Side-chain edits in a nanobody designed against a flavin reductase family protein

The target is a flavin reductase family protein from the Asgard group, with the sequence: MLKKIEKGNSDLYPNPVALISAEYEGKESIITLAWVGTVCSSPPMVSISIRPSRFSYELVKSSREFVINIPTSSMIKQINLCGSKSGKTTDKWRICGFTKQLSKTISVPAIAECPVNMECKVTQVISLGSHEMFIAEVTQVHKDPDIHEKDGEMVVFARGKGGNYGKISRIM

The starting binder is a nanobody of 115 residues: QVQLQESGGGLVQPGGSLRLSCAASGSVSSIDSMGWYRQPPGKQREWVATINYDGSLYYADSVKGRFAISRDNAKNTVYLQMNDLKPEDTAVYYCNAEEFFDESWGQGTQVTVSS

Each structure and effect described here is computed rather than measured. Residues are numbered sequentially along each chain, not by an antibody convention.

The site on the target has a polar part, where loops present Arg51, Ser53, Arg54 and the stretch from Lys85 to Thr89. It also has a more hydrophobic part, formed by Thr32, Ala34, Phe157 and Tyr165 beside the helical residues Ile79 to Ser84. The binder's CDR3 initially spans both, with Glu98 and Glu103 pairing with target Arg51, and Phe100 and Phe101 lying against the hydrophobic part. CDR2 meets the polar loops, CDR1 touches target Ser84, and framework residues rest on target Pro52, Ser53 and Ser130. Each mutant is made from the best design so far, called the parent, and compared with it.

1. For the Phe100→Ser/Glu103→Ile mutant, predicted affinity falls sharply relative to the parent. In the parent, Phe100 lies against target Asn80, Gly83 and Tyr165, and Glu103 forms a salt bridge with target Arg51. The mutant cannot be placed reliably on the target. Lost packing and lost charge pairing are both plausible causes, and neither edit is kept.

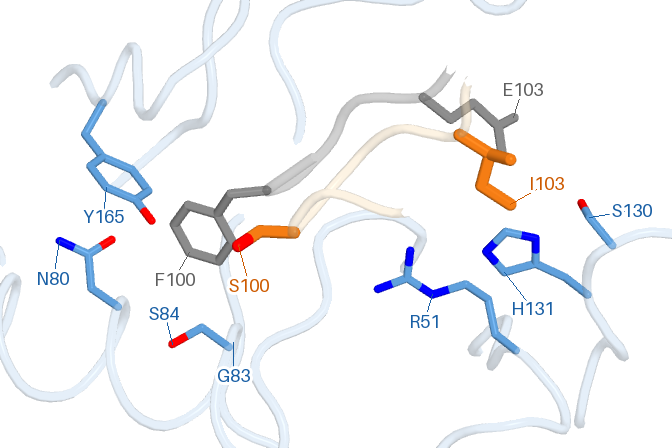
Phe100→Ser/Glu103→Ile near target Arg51, Asn80 and Tyr165, with old side chains gray, new ones orange and target residues blue. In every panel, a dashed line is a polar contact in that particular model; only those that persist from model to model count as bonds in the text.

2. The Glu98→Trp/Phe100→Tyr mutant shows a large loss in computed affinity. Binder Glu98 ordinarily pairs with target Arg51 and Arg54, and a bulky, neutral indole cannot reproduce those salt bridges. This suggests a cause, although no dependable model of the complex is available to confirm it. The parent is retained.

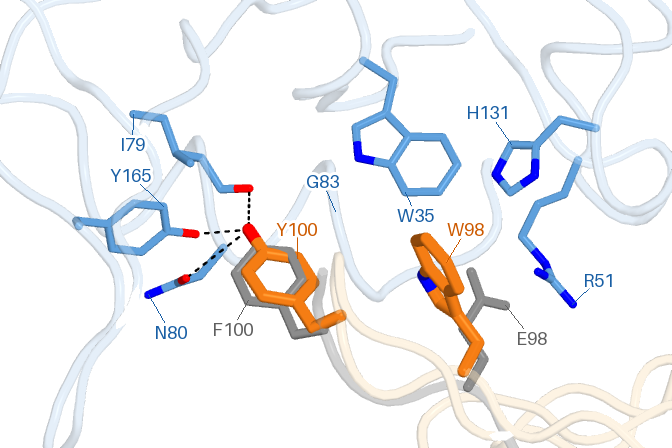
Glu98→Trp/Phe100→Tyr with target Trp35, Arg51, Asn80 and Tyr165.

3. With Asp54→Ser/Phe100→Asn, predicted binding deteriorates severely, and the pair is discarded. The parent's Asp54 hydrogen-bonds to target Thr89, while its Phe100 supplies a broad nonpolar surface. The mutant's binding geometry is uncertain. Like the first mutant, it hints that a small polar residue is unsuitable at binder position 100, but both carry a second edit.

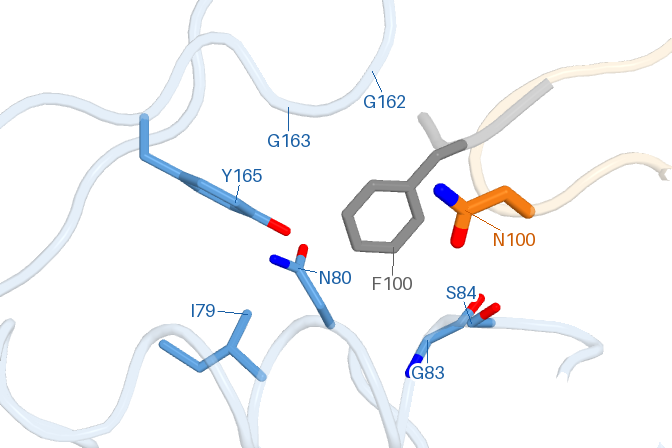
Phe100→Asn beside target Asn80, Gly83 and Tyr165.

4. The Phe100→Tyr mutant is predicted to bind about as tightly as the parent, which stays in place. The ring remains against target Asn80, Gly83 and Tyr165, and hydrogen bonds appear to Asn80, Tyr165 and the backbone of Ile79. These may only repay the cost of stripping water from the hydroxyl. Since tyrosine alone is tolerated, Glu98→Trp becomes the likelier cause of the second mutant's loss.

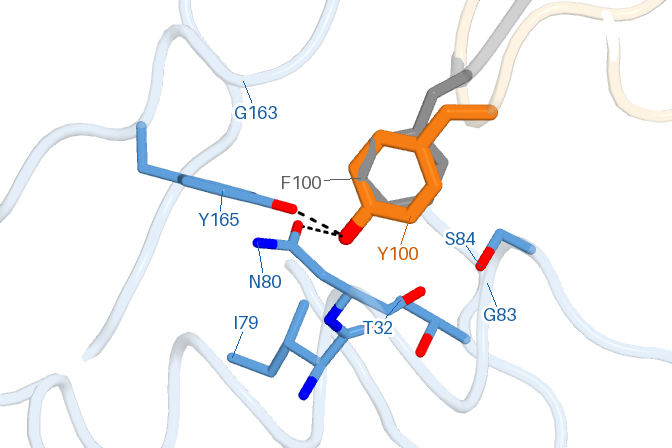
Phe100→Tyr among target Ile79, Asn80, Gly83 and Tyr165.

5. Tyr53→Val/Asp102→Leu is likely neutral for modelled binding and is not adopted. Binder Tyr53 only grazes target Lys85, and valine makes no lasting contact. Leu102 gives up the aspartate's salt bridge with target Lys161 but settles against target Phe157 and Gly162, while binder Gln44 reaches target Leu128. The new packing may offset the lost charge pair.

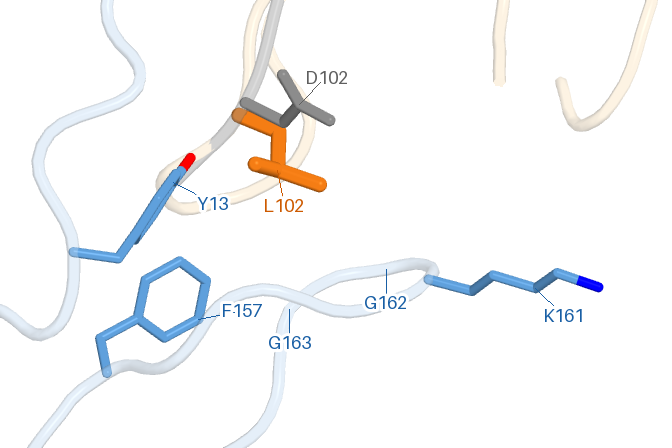
Asp102→Leu near target Phe157, Lys161 and Gly162.

6. For Tyr53→Thr/Glu98→Ile, expected affinity drops far below that of the parent, which is retained. No convincing bound arrangement emerges. Binder Tyr53 has little contact to lose, so suspicion falls on the removal of Glu98, whose negative charge complements target Arg51 and Arg54.

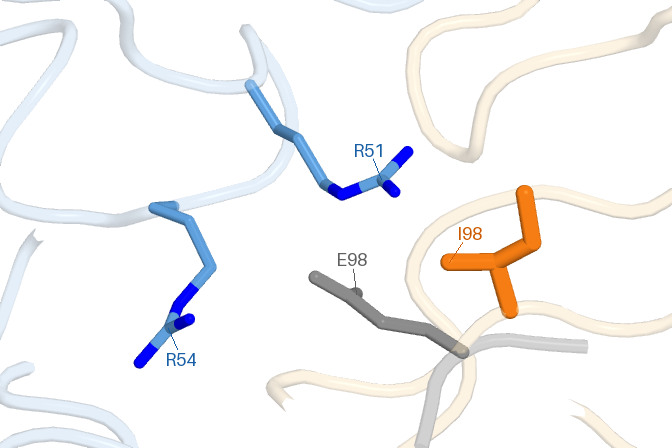
Glu98→Ile with target Arg51 and Arg54.

7. Asn52→Phe/Phe100→Met brings a large gain in predicted affinity, and this mutant becomes the parent. Where binder Asn52 scarcely reaches target Ser86, phenylalanine rests against both Ser86 and Arg54, and an aromatic face is a good partner for arginine. The flexible Met100 keeps contact with target Gly83 and shifts toward Thr32 and Ile79. Binder Gln44 also gains a hydrogen bond to the backbone of target Leu128. Better surface fit is a reasonable inference, but the share of each edit is unknown.

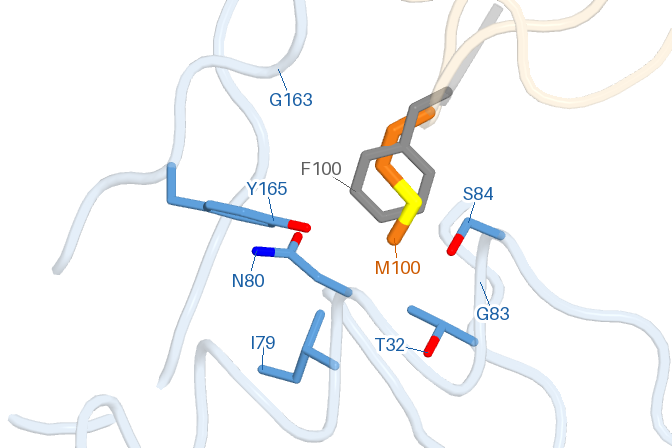
Phe100→Met beside target Thr32, Ile79 and Gly83.

8. With Thr50→Tyr/Glu98→Asp, modelled binding weakens, and the edits are dropped. Tyr50 touches target Ser53 as the threonine does. Asp98 preserves the salt bridge with target Arg51 but loses that with Arg54, perhaps because it is shorter. New hydrogen bonds from binder Tyr37 and Asn96 do not rescue the mutant. Either reduced reach at position 98 or added bulk at position 50 could be responsible.

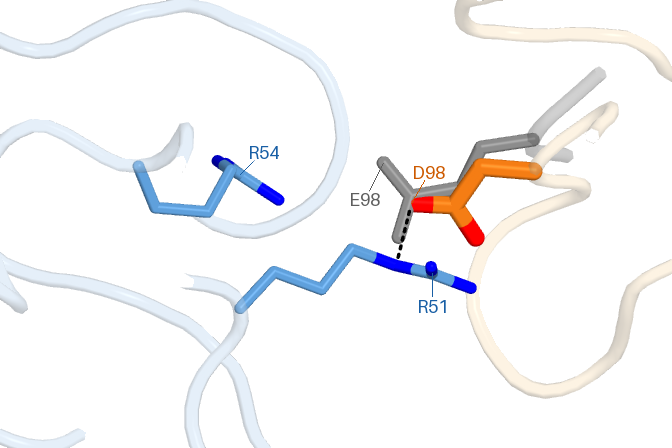
Glu98→Asp with target Arg51 and Arg54.

9. The Asn96→His/Phe101→Ile mutant is expected to bind far less tightly than the parent and is set aside. Binder Asn96 only brushes target Arg51, whereas Phe101 sits among target Thr32, Ala34, Phe157 and Tyr165. A branched isoleucine may fill that space poorly, though without a reliable structure an effect of histidine near the arginine cannot be excluded.

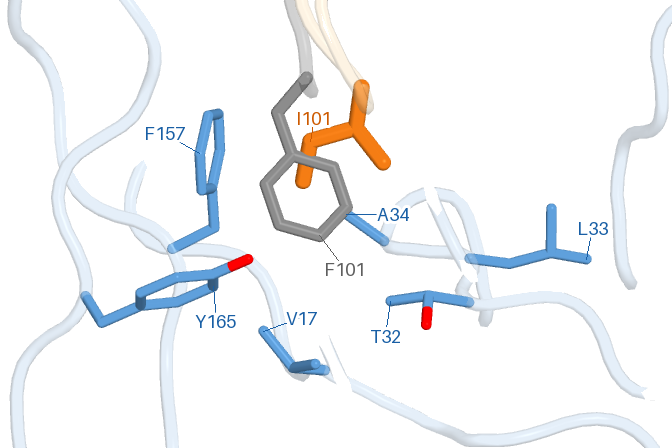
Phe101→Ile among target Thr32, Ala34, Phe157 and Tyr165.

10. Glu98→Asp/Glu103→Trp is likely a major setback for computed binding, so the parent stands. Both binder glutamates pair with target Arg51, and the edits shorten one acid and replace the other with a large neutral ring. Weaker charge complementarity is the natural reading, although the mutant's position on the target is unresolved.

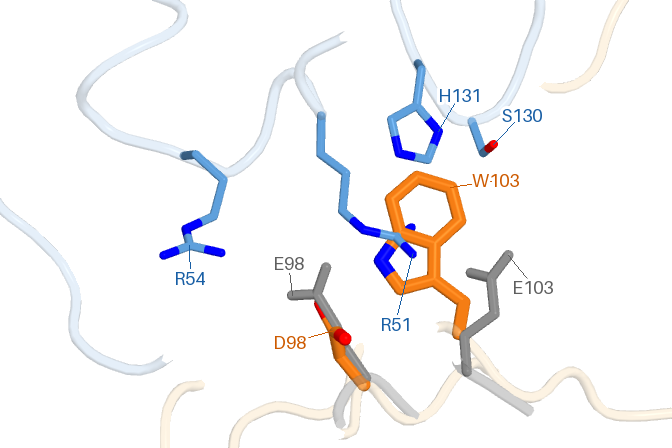
Glu98→Asp/Glu103→Trp, overlaid on the parent's pose, with target Arg51, Arg54 and Ser130.

11. For Asn96→Gly/Phe101→Met, predicted affinity falls, and neither edit is carried forward. Gly96 has no stable contact with the target. Met101 touches the same residues as the phenylalanine, but neighboring binder Met100 leaves target Thr32 and Ile79 for Gly162. The rigid ring may help to organize this packing, or the glycine may loosen the loop.

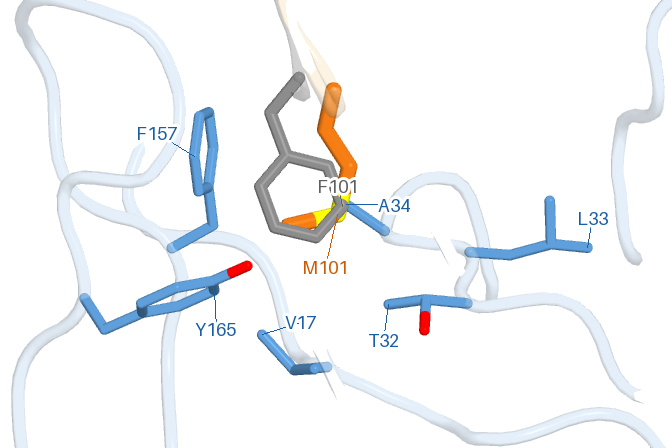
Phe101→Met among target Thr32, Ala34, Phe157 and Tyr165.

12. The Ser56→Val/Tyr58→Ser mutant shows a gain in computed affinity and becomes the parent. Val56 fits against target Ser86, Lys88 and Thr89, a loop that the serine hardly touches. Ser58 gives up the tyrosine's contacts with target Ser86 and Lys88 and hydrogen-bonds to the backbone of Ser53. Binder Asp54 loses its bond to target Thr89. Valine may take over the packing that tyrosine vacates, but the edits are tested only together.

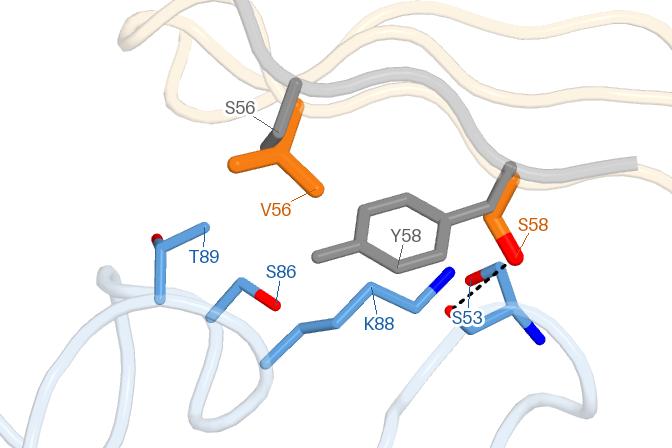
Ser56→Val/Tyr58→Ser beside target Ser53, Ser86, Lys88 and Thr89.

13. With Phe52→Tyr/Phe101→Gln, predicted binding deteriorates, and the parent is kept. Tyr52 retains the packing against target Arg54 and Ser86 and adds a hydrogen bond to the backbone of Ser53. Gln101 still reaches target Ala34 and Phe157 but loses the ring's contacts with Val17, Thr32 and Tyr165. A polar amide in this largely nonpolar setting is the more probable liability.

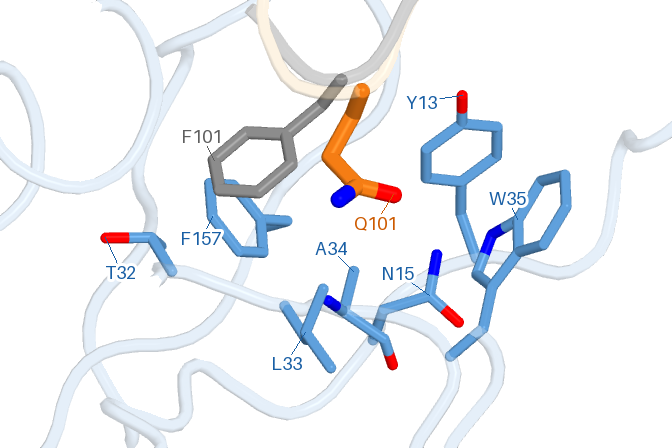
Phe101→Gln near target Thr32, Ala34 and Phe157.

14. The Asp54→Glu mutant is predicted to bind more tightly than the parent and replaces it. By this stage binder Asp54 makes only marginal contact with target Thr89. Glutamate lies along target Lys85 and hydrogen-bonds to the backbone of Ser86. Because this single edit preserves the charge, the benefit probably comes from the reach of the extra methylene group.

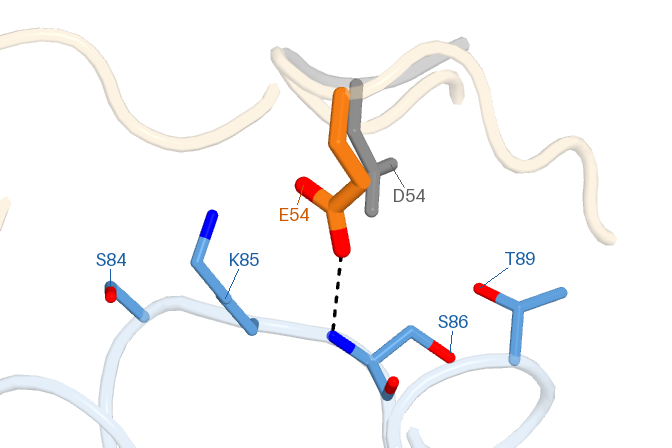
Asp54→Glu beside target Lys85, Ser86 and Thr89.

15. Asp32→His/Glu99→Lys is likely an improvement in modelled binding, and both edits are carried forward. His32 maintains contact with target Ser84 and adds a hydrogen bond to its backbone. Lys99 forfeits the glutamate's salt bridge with target Lys161 and finds no regular partner. However, binder Asp102 now pairs with target Arg159, and binder Met100 reaches target Ser84. The gain may come from the histidine, from an adjustment of CDR3, or from both.

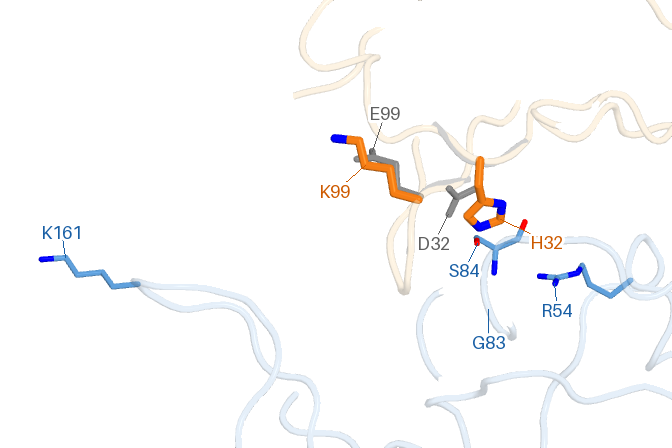
Asp32→His/Glu99→Lys with target Arg54, Ser84 and Lys161.

16. For Thr50→Asp/Glu98→Ile, expected affinity falls steeply, and the edits are rejected. Asp50 adds a hydrogen bond to target Ser53, while Ile98 still touches target Arg51 but cannot form a salt bridge. Binder His32 and Asp102 also lose their bonds to target Ser84 and Arg159, respectively. As in the sixth mutant, the missing acid at position 98 is a plausible cause.

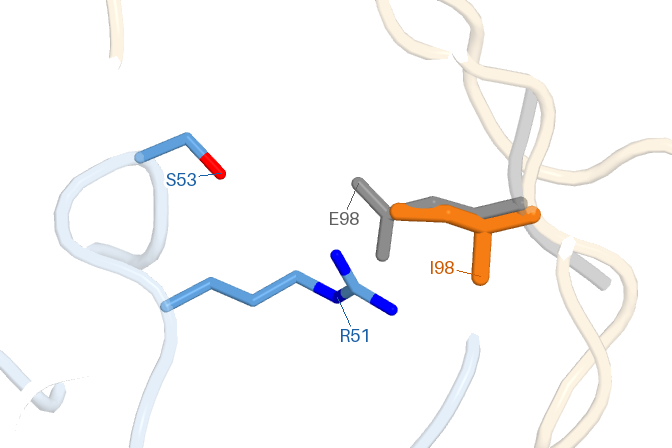
Glu98→Ile near target Arg51 and Ser53.

17. Phe52→Asp/Ser58→Leu brings a large loss in predicted affinity, leaving the parent unchanged. Asp52 loses the ring's contact with target Arg54 and only skims Ser86, while Leu58 rests on target Ser53. Binder His32 and Glu54 lose their hydrogen bonds to the target backbone. New salt bridges, from binder Glu54 to target Lys85 and from binder Glu98 to target Arg54, apparently cannot make up for the poorer fit.

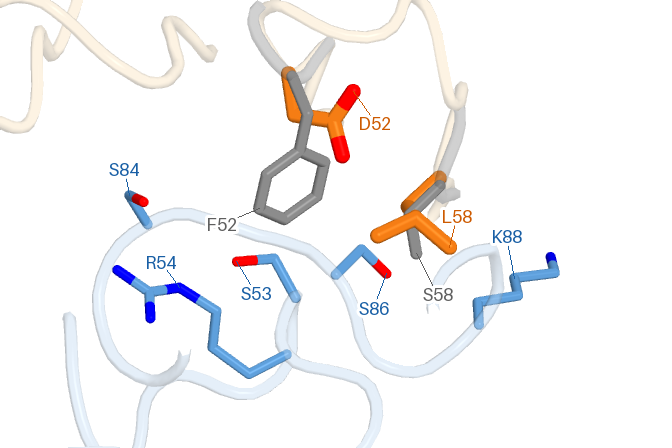
Phe52→Asp/Ser58→Leu with target Ser53, Arg54 and Ser86.

The best design overall is the fifteenth mutant, which carries Asp32→His/Asn52→Phe/Asp54→Glu/Ser56→Val/Tyr58→Ser/Glu99→Lys/Phe100→Met. It is predicted to bind far better than the starting nanobody, through a confidently modelled interface. Its sequence is: QVQLQESGGGLVQPGGSLRLSCAASGSVSSIHSMGWYRQPPGKQREWVATIFYEGVLSYADSVKGRFAISRDNAKNTVYLQMNDLKPEDTAVYYCNAEKMFDESWGQGTQVTVSS

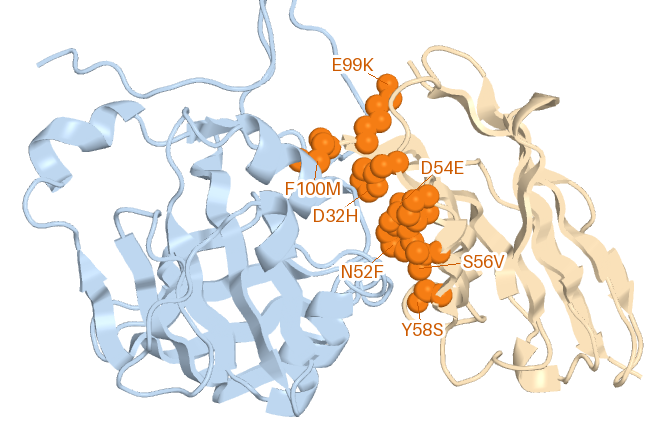
The final complex, with the target pale blue, the binder pale orange and side chains that differ from the start as orange spheres.

Against this target, the predictions favor a CDR3 that combines acidic and nonpolar side chains. Binder Glu98 and Glu103 pair with target Arg51, and Asp102 pairs with target Arg159. Binder Phe101 covers the surface around target Ala34, Phe157 and Tyr165. Position 100 appears to need a sizeable, mostly nonpolar residue against the target helix, with methionine in the best design and phenylalanine and tyrosine about equal to each other.

In CDR2, the predictions favor close fit to the target's polar loops: an aromatic ring at binder position 52, glutamate rather than aspartate at 54, and valine at 56 together with serine at 58. Binder His32 and Gln44 add hydrogen bonds to the target backbone, while framework Tyr37, Trp47 and Trp105 supply further packing. Among the retained edits, only Asp54→Glu has a benefit isolated from other changes.

The predictions disfavor mutants that shorten or remove the binder's acid at 98, replace its ring at 101, put a small polar residue at 100, or place aspartate at 52, although each of these lessons rests on paired edits. They also caution against judging an edit by its new hydrogen bonds or salt bridges, which can appear even as predicted binding weakens.